The target is lachrymatory-factor synthase from Lythraceae, possibly a single domain of it: MGEENVQKLKWEGKSTAEVRSLTADEVWPLLADDYCSLHKLLPGVLDSCSWVEGSPGQPGLTRRCANTSTSRWAEERLIAIDTEEMWFTYEVTANNVGLQSYQATIRVSPSVEEGGCKIEWSFVSEPAEGWKMEDLSSYIESCVQAMALNIEVALKPQGTAC

The starting design is an 86-residue minibinder: MDELLERFEQLMEKNLKQAKKHAGNPELVEFLRAQFDAQFEIFMKYAESNSGDGDGGGDLEEKFIEKYEYYEQKIFEQFPPPKKKQ

Modelled complex:
Amino acid sequence: MGEENVQKLKWEGKSTAEVRSLTADEVWPLLADDYCSLHKLLPGVLDSCSWVEGSPGQPGLTRRCANTSTSRWAEERLIAIDTEEMWFTYEVTANNVGLQSYQATIRVSPSVEEGGCKIEWSFVSEPAEGWKMEDLSSYIESCVQAMALNIEVALKPQGTAC
Amino acid sequence: MDELLERFEQLMEKNLKQAKKHAGNPELVEFLRAQFDAQFEIFMKYAESNSGDGDGGGDLEEKFIEKYEYYEQKIFEQFPPPKKKQ
Repeated sequence: MGEENVQKLKWEGKSTAEVRSLTADEVWPLLADDYCSLHKLLPGVLDSCSWVEGSPGQPGLTRRCANTSTSRWAEERLIAIDTEEMWFTYEVTANNVGLQSYQATIRVSPSVEEGGCKIEWSFVSEPAEGWKMEDLSSYIESCVQAMALNIEVALKPQGTAC
Repeated sequence: MDELLERFEQLMEKNLKQAKKHAGNPELVEFLRAQFDAQFEIFMKYAESNSGDGDGGGDLEEKFIEKYEYYEQKIFEQFPPPKKKQ
């Protein structure tokens, strides 16, 4: 009879959304420079996002993201960032939504079409309490699609330029 | 403008597909419905901002409302909100 160390199963997923008519250079600052303003990109998901600690652009920068209508929140600490390759990784350090050892990487890259880019949102975690893996994947997919839409529509020129 | 209407429709179809896929999870379905409503509001604000006096901008708003009502009805028929939302 063999003994094995029982390891928790790992969940992982990746979702990608297109942003049309904005380049990766135009989109990246909205995600990275405005790390603590995520709620502006995800209305309906978050109603607040605020600084907890750390310095902009540096590992340790921590945001608290919340939706008060559902009493759900998570604190998210930046653990790695690469401005030249346009990705960052964060971890959830505290939450009340059941996430377990959750890390996510957000990457912005040029799309094949001129003038556009794509946002990838990937994650790894241990099984989340109260979730199915498929549910978490669908939640992330919905978030990245909403984020891309908000960026594309809110930042699109309205015909009043200086 | 037709490009943004197509984008909106594509997102609504994706949300409906996810709602069907996760019909056994009413909390996730309600989350998808909230996303649907938020996305509609974003498109309506854009349409209003691009409306000129006496231009065809009102037609764009009308088209977004038509698409919103179509997809809301499809979601509502399959996942009715008996308690929270009408």

The binder's first two helices lie against a helical stretch of the target, from Glu134 to Val153. One end offers polar side chains such as Asp135 and Ser138, the other hydrophobic Ala146, Leu149 and Val153, with Pro43, Arg72 and Trp131 bordering the site. All structures and outcomes here are computed predictions, not measurements.

## Binder positions 27 and 43

How do Glu27 to Trp and Phe43 to Ile alter the interaction? Predicted binding stays about the same, so the starting design remains the baseline. Trp27 trades a salt bridge to target Arg72 for packing against Arg72 and Trp131, while position 43 shifts from target Leu149 to Val153.

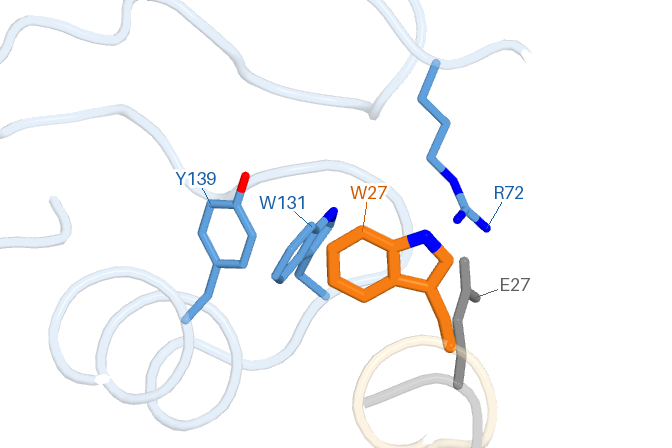
Glu27 to Trp, with the old side chain gray, the new one orange, and target Arg72, Trp131 and Tyr139 blue. In every panel, a dashed line is a polar contact in that particular model; a bond that most other predictions lack is treated as absent in the text.

## Binder positions 7 and 35

How does the variant with Arg7 to Ala and Gln35 to Arg fare? It is predicted to fare worse, with no reliable placement on the target. Alanine cannot reproduce Arg7's salt bridge to target Glu152 or its hydrogen bond to the target's Glu18 backbone. Arg35 may also bring charge too near hydrophobic target Val45.

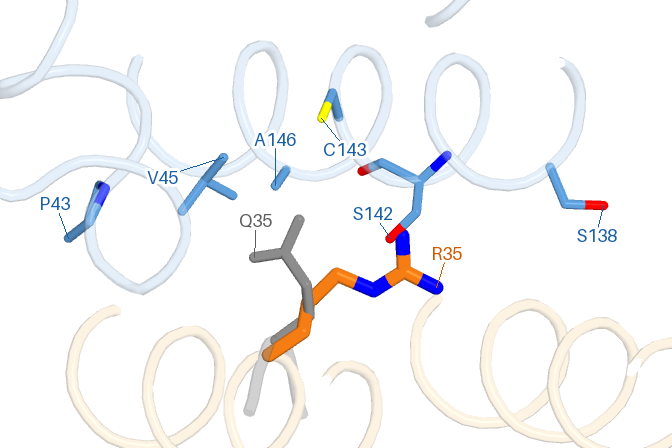
Gln35 to Arg, overlaid on the earlier pose, near target Val45, Ser142 and Ala146.

## Binder positions 14 and 42

Will Lys14 to Leu and Ile42 to Val weaken binding? No, predicted binding is far better, and this becomes the baseline. Leu14 gives up a salt bridge to target Glu141 and rests against Gln145. Val42 keeps target Val153 but loses Asn150, while binder Arg7 and Asn15 gain contacts. The helices may settle more snugly, though neither substitution can be credited alone.

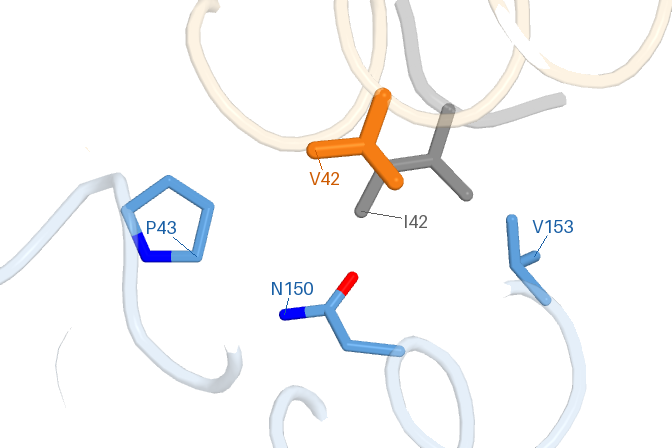
Ile42 to Val, with target Pro43, Asn150 and Val153.

## Binder positions 38 and 46

Do Ala38 to Trp and Tyr46 to Ala make the binder less effective? Yes, far less in the prediction, and its position becomes uncertain. Tryptophan may not fit where Ala38 meets target Pro43, and Ala46 lacks the ring that lies against target Val153, Lys156 and Pro157.

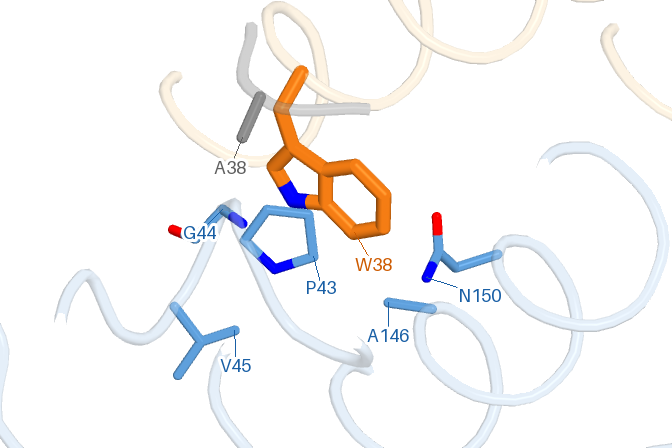
Ala38 to Trp, with target Pro43, Gly44 and Val45.

## Binder positions 21 and 46

With Lys21 to Tyr and Tyr46 to Leu, is affinity gained or lost? Predicted affinity falls sharply, and no dependable complex emerges. Lys21 only grazes target Ser138, so suspicion again falls on losing Tyr46's broad packing, although the new ring at position 21 could also interfere.

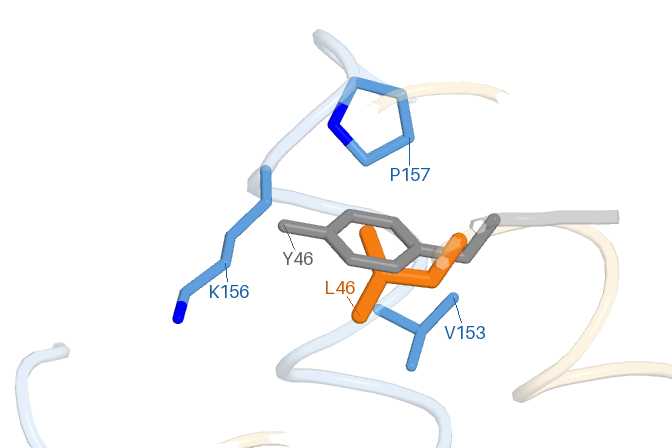
Tyr46 to Leu, overlaid on the earlier pose, with target Val153, Lys156 and Pro157.

## Binder positions 22 and 32

What should we expect from His22 to Arg and Leu32 to Ser? Much weaker predicted binding, without a clear docking position. His22 hydrogen-bonds to target Asp135 and Ser138, a geometry the longer arginine may miss. Leu32 hardly reaches the target, but serine there could loosen the binder's own fold.

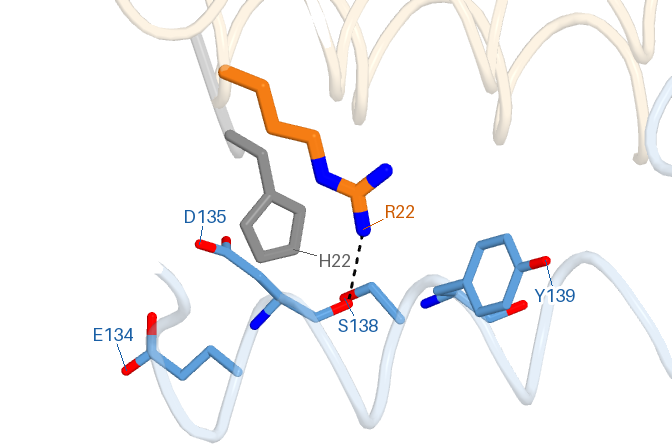
His22 to Arg, with target Glu134, Asp135 and Ser138.

## Binder positions 8 and 43

What do Phe8 to Arg and Phe43 to Leu do to the interaction? They diminish it in the model. Leu43 loses the ring's hold on target Leu149 and Val153. Arg8 now leans on that same leucine, probably a poor neighbor for a charge.

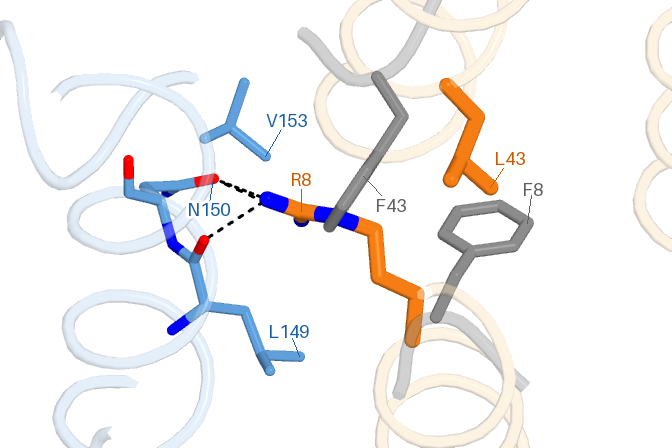
Phe8 to Arg and Phe43 to Leu, with target Leu149, Asn150 and Val153.

## Binder positions 27 and 39

How do Glu27 to Ile and Gln39 to Tyr compare with the baseline? They are predicted to do worse. Both new side chains touch the target, but the salt bridge to its Arg72 and the hydrogen bonds to its Trp131 and Asn150 disappear. Here, packing seems not to repay the polar losses.

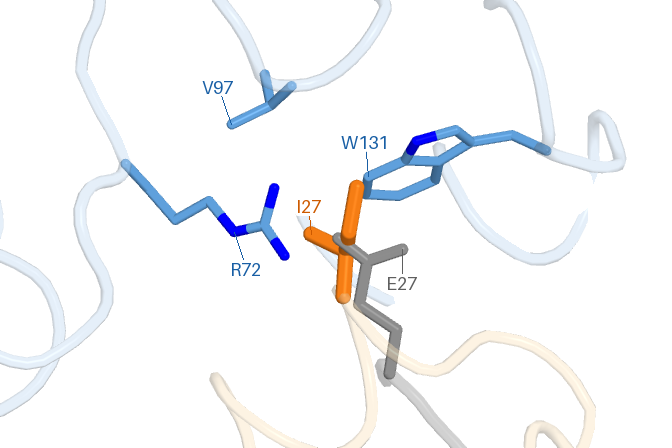
Glu27 to Ile, with target Arg72, Val97 and Trp131.

## Binder positions 11 and 34

Is a variant with Leu11 to Ile and Ala34 to Gln going to bind worse? Yes, according to the prediction. Ile11 keeps target Gln145 and Leu149 but loses Ala146, perhaps because it branches closer to the backbone. Gln34 merely brushes target Thr70.

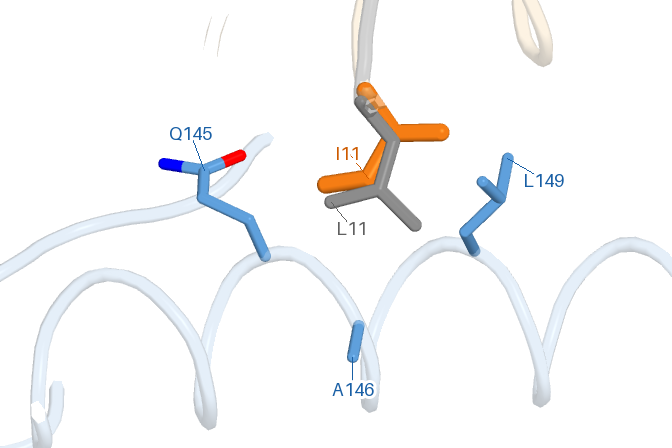
Leu11 to Ile, with target Gln145, Ala146 and Leu149.

## Binder positions 11 and 39

Do Leu11 to Arg and Gln39 to Phe render the binder less effective? Yes, modelled binding is far worse, and the binder cannot be placed with confidence. Arginine introduces charge where leucine meets target Ala146 and Leu149, while phenylalanine cannot supply Gln39's hydrogen bond to target Asn150. Either could be responsible.

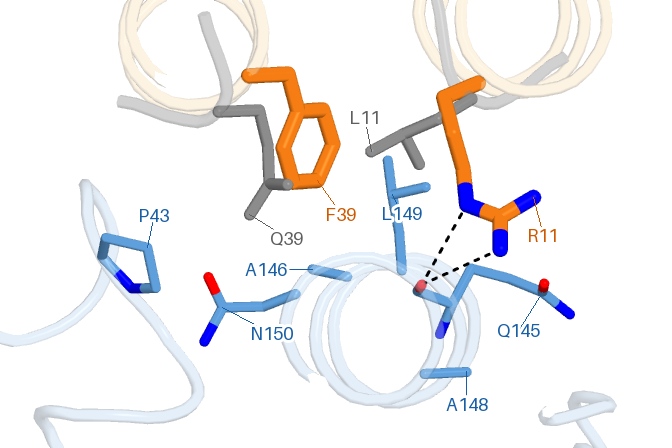
Leu11 to Arg and Gln39 to Phe, with target Ala146, Leu149 and Asn150.

## Binder positions 15 and 35

Do Asn15 to Leu and Gln35 to Met raise or lower affinity? They raise predicted affinity, and both join the baseline. Each gives up a hydrogen bond to target Ser142. Leu15 only skims that serine, while Met35 nestles against target Ser142, Cys143 and Ala146. Burying polar amides has a cost, so nonpolar side chains may suit this patch better.

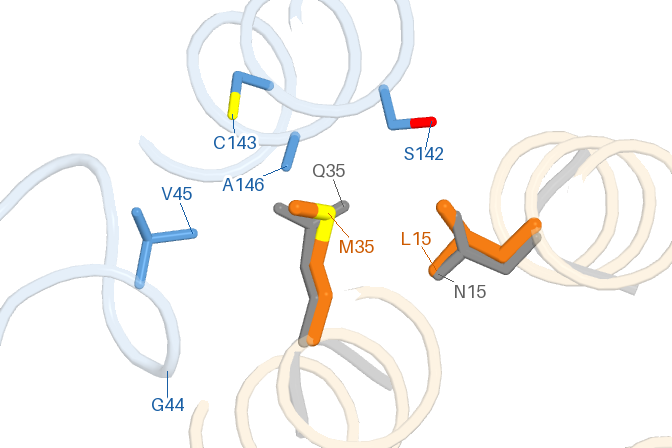
Gln35 to Met and Asn15 to Leu, with target Ser142, Cys143 and Ala146.

## Binder positions 22 and 25

What is the likely result of His22 to Lys and Asn25 to Lys? Predicted binding is greatly diminished. Both lysines form salt bridges to target Asp135, yet position 22 loses target Glu134, and binder Glu27 and Leu28 lose target Trp131 and Tyr139, respectively. As with arginine at 22, complementary charge appears to be no substitute for fit.

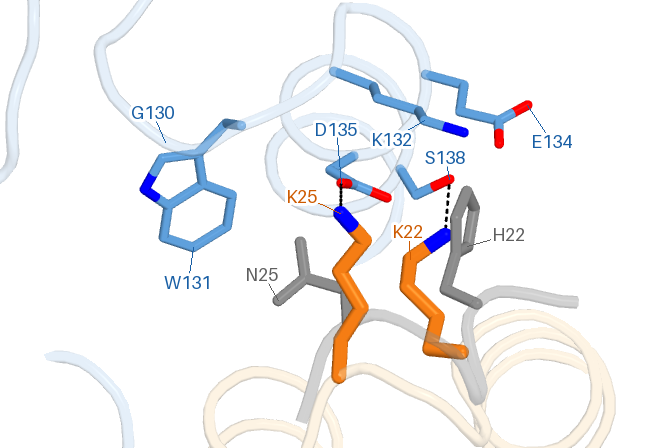
His22 to Lys and Asn25 to Lys, with target Glu134, Asp135 and Ser138.

## Binder positions 31 and 43

How do Phe31 to Ile and Phe43 to Met change the interaction? The computed interaction is enhanced, making this the baseline. Ile31 keeps target Tyr139 and adds Trp131. Met43 holds both target Leu149 and Val153, which neither isoleucine nor leucine manages there, perhaps thanks to its flexible reach. Binder Glu3 also gains a salt bridge to target Lys156.

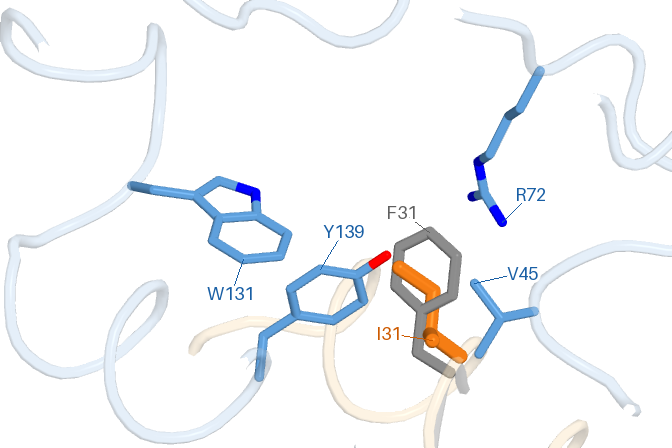
Phe31 to Ile, with target Val45, Arg72, Trp131 and Tyr139.

## Binder positions 18 and 84

How does the binder fare with Gln18 to Asn and Lys84 to Arg? About equally in the prediction, so neither is kept. Asn18 swaps a hydrogen bond to target Ser138 for bonds to Glu141 and Ser142, apparently an even trade. Position 84 makes no lasting target contact either way.

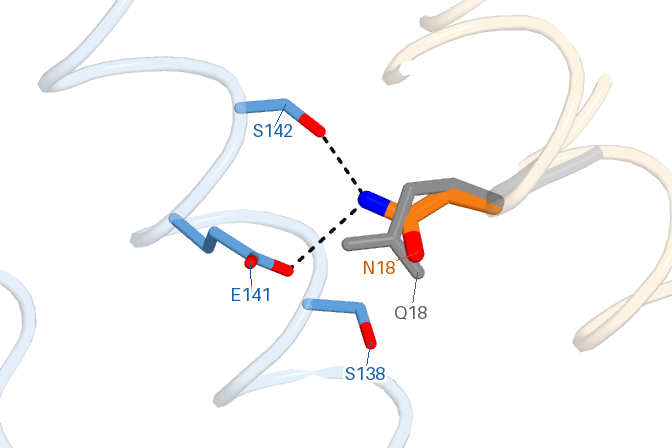
Gln18 to Asn, with target Ser138, Glu141 and Ser142.

## Binder positions 8 and 57

Will Phe8 to Met and Gly57 to Ala worsen binding? No, predicted binding is about equal, and the baseline stands. Met8, like phenylalanine, only grazes target Leu149, and position 57, in the third helix, has no consistent partner on the target.

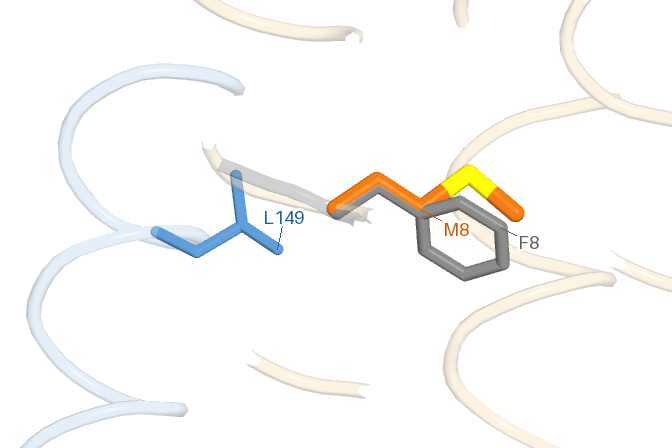
Phe8 to Met, with target Leu149.

## Binder positions 28 and 39

Is the binder less effective with Leu28 to Val and Gln39 to Asp? Yes, it is predicted to be. The shorter Val28 keeps target Trp131 and Asp135 but loses Tyr139. Asp39 retains glutamine's contacts, so any cost there is not evident from them, though its charge beside target Leu149 may be unwelcome.

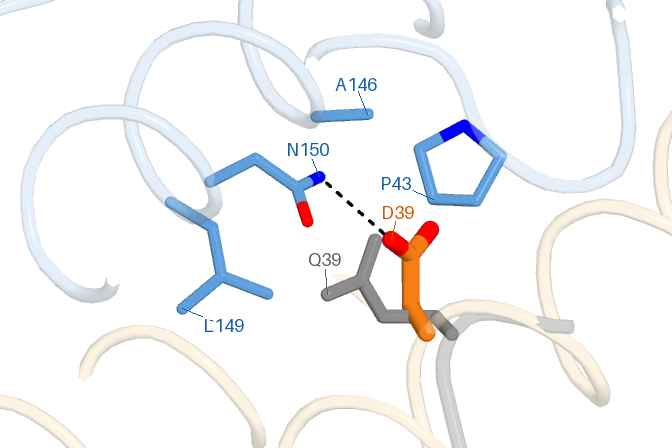
Gln39 to Asp, with target Ala146, Leu149 and Asn150.

## Binder positions 11 and 39 again

Is affinity gained or lost with Leu11 to Thr and Gln39 to Leu? Predicted affinity drops. The smaller Thr11 reaches only target Leu149, and Leu39 touches target Ala146 but forfeits the hydrogen bond to Asn150. Both losses plausibly contribute.

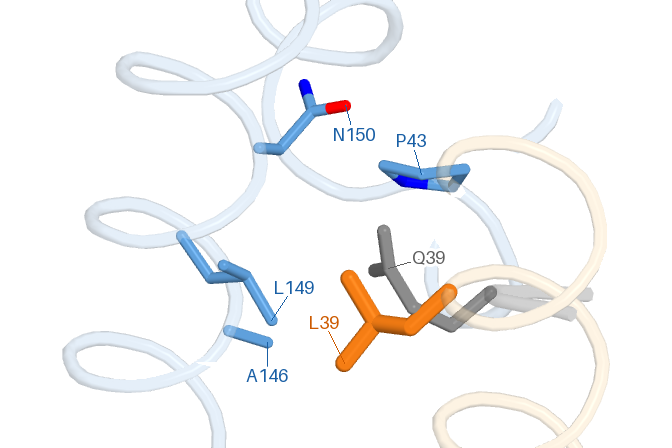
Gln39 to Leu, with target Ala146, Leu149 and Asn150.

## The best design

The best design carries Lys14 to Leu, Asn15 to Leu, Phe31 to Ile, Gln35 to Met, Ile42 to Val and Phe43 to Met, and is predicted to bind far better than the start: MDELLERFEQLMELLLKQAKKHAGNPELVEILRAMFDAQFEVMMKYAESNSGDGDGGGDLEEKFIEKYEYYEQKIFEQFPPPKKKQ

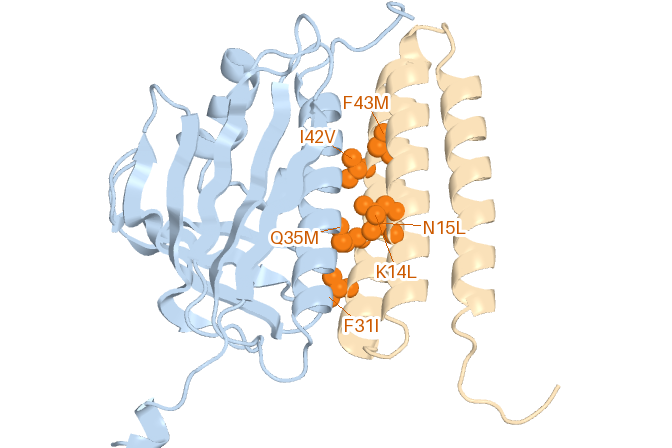
The final complex, with the target pale blue, the binder pale orange and the substituted side chains as orange spheres.

## What this target wants

Because substitutions come in pairs, preferences at single positions are inferences. The predictions favor a nonpolar binder face: Leu11 and Leu14 around target Gln145, Leu15 and Met35 near target Ser142, and Leu28 and Ile31 against target Trp131 and Tyr139. Farther along, they favor compact Ala38 and Val42 beside target Pro43, with flexible Met43 and aromatic Tyr46 covering target Val153.

Around that face, they favor well-fitted polar groups: binder Arg7 against target Glu152, His22 and Asn25 against target Asp135, and neutral Gln39 against target Asn150. Binder positions 8 and 18 appear to tolerate conservative changes.

The predictions disfavor variants that put charge beside the target's hydrophobic residues, place long cationic side chains at binder position 22, add bulk at 38, or replace Leu11, Gln39 or Tyr46.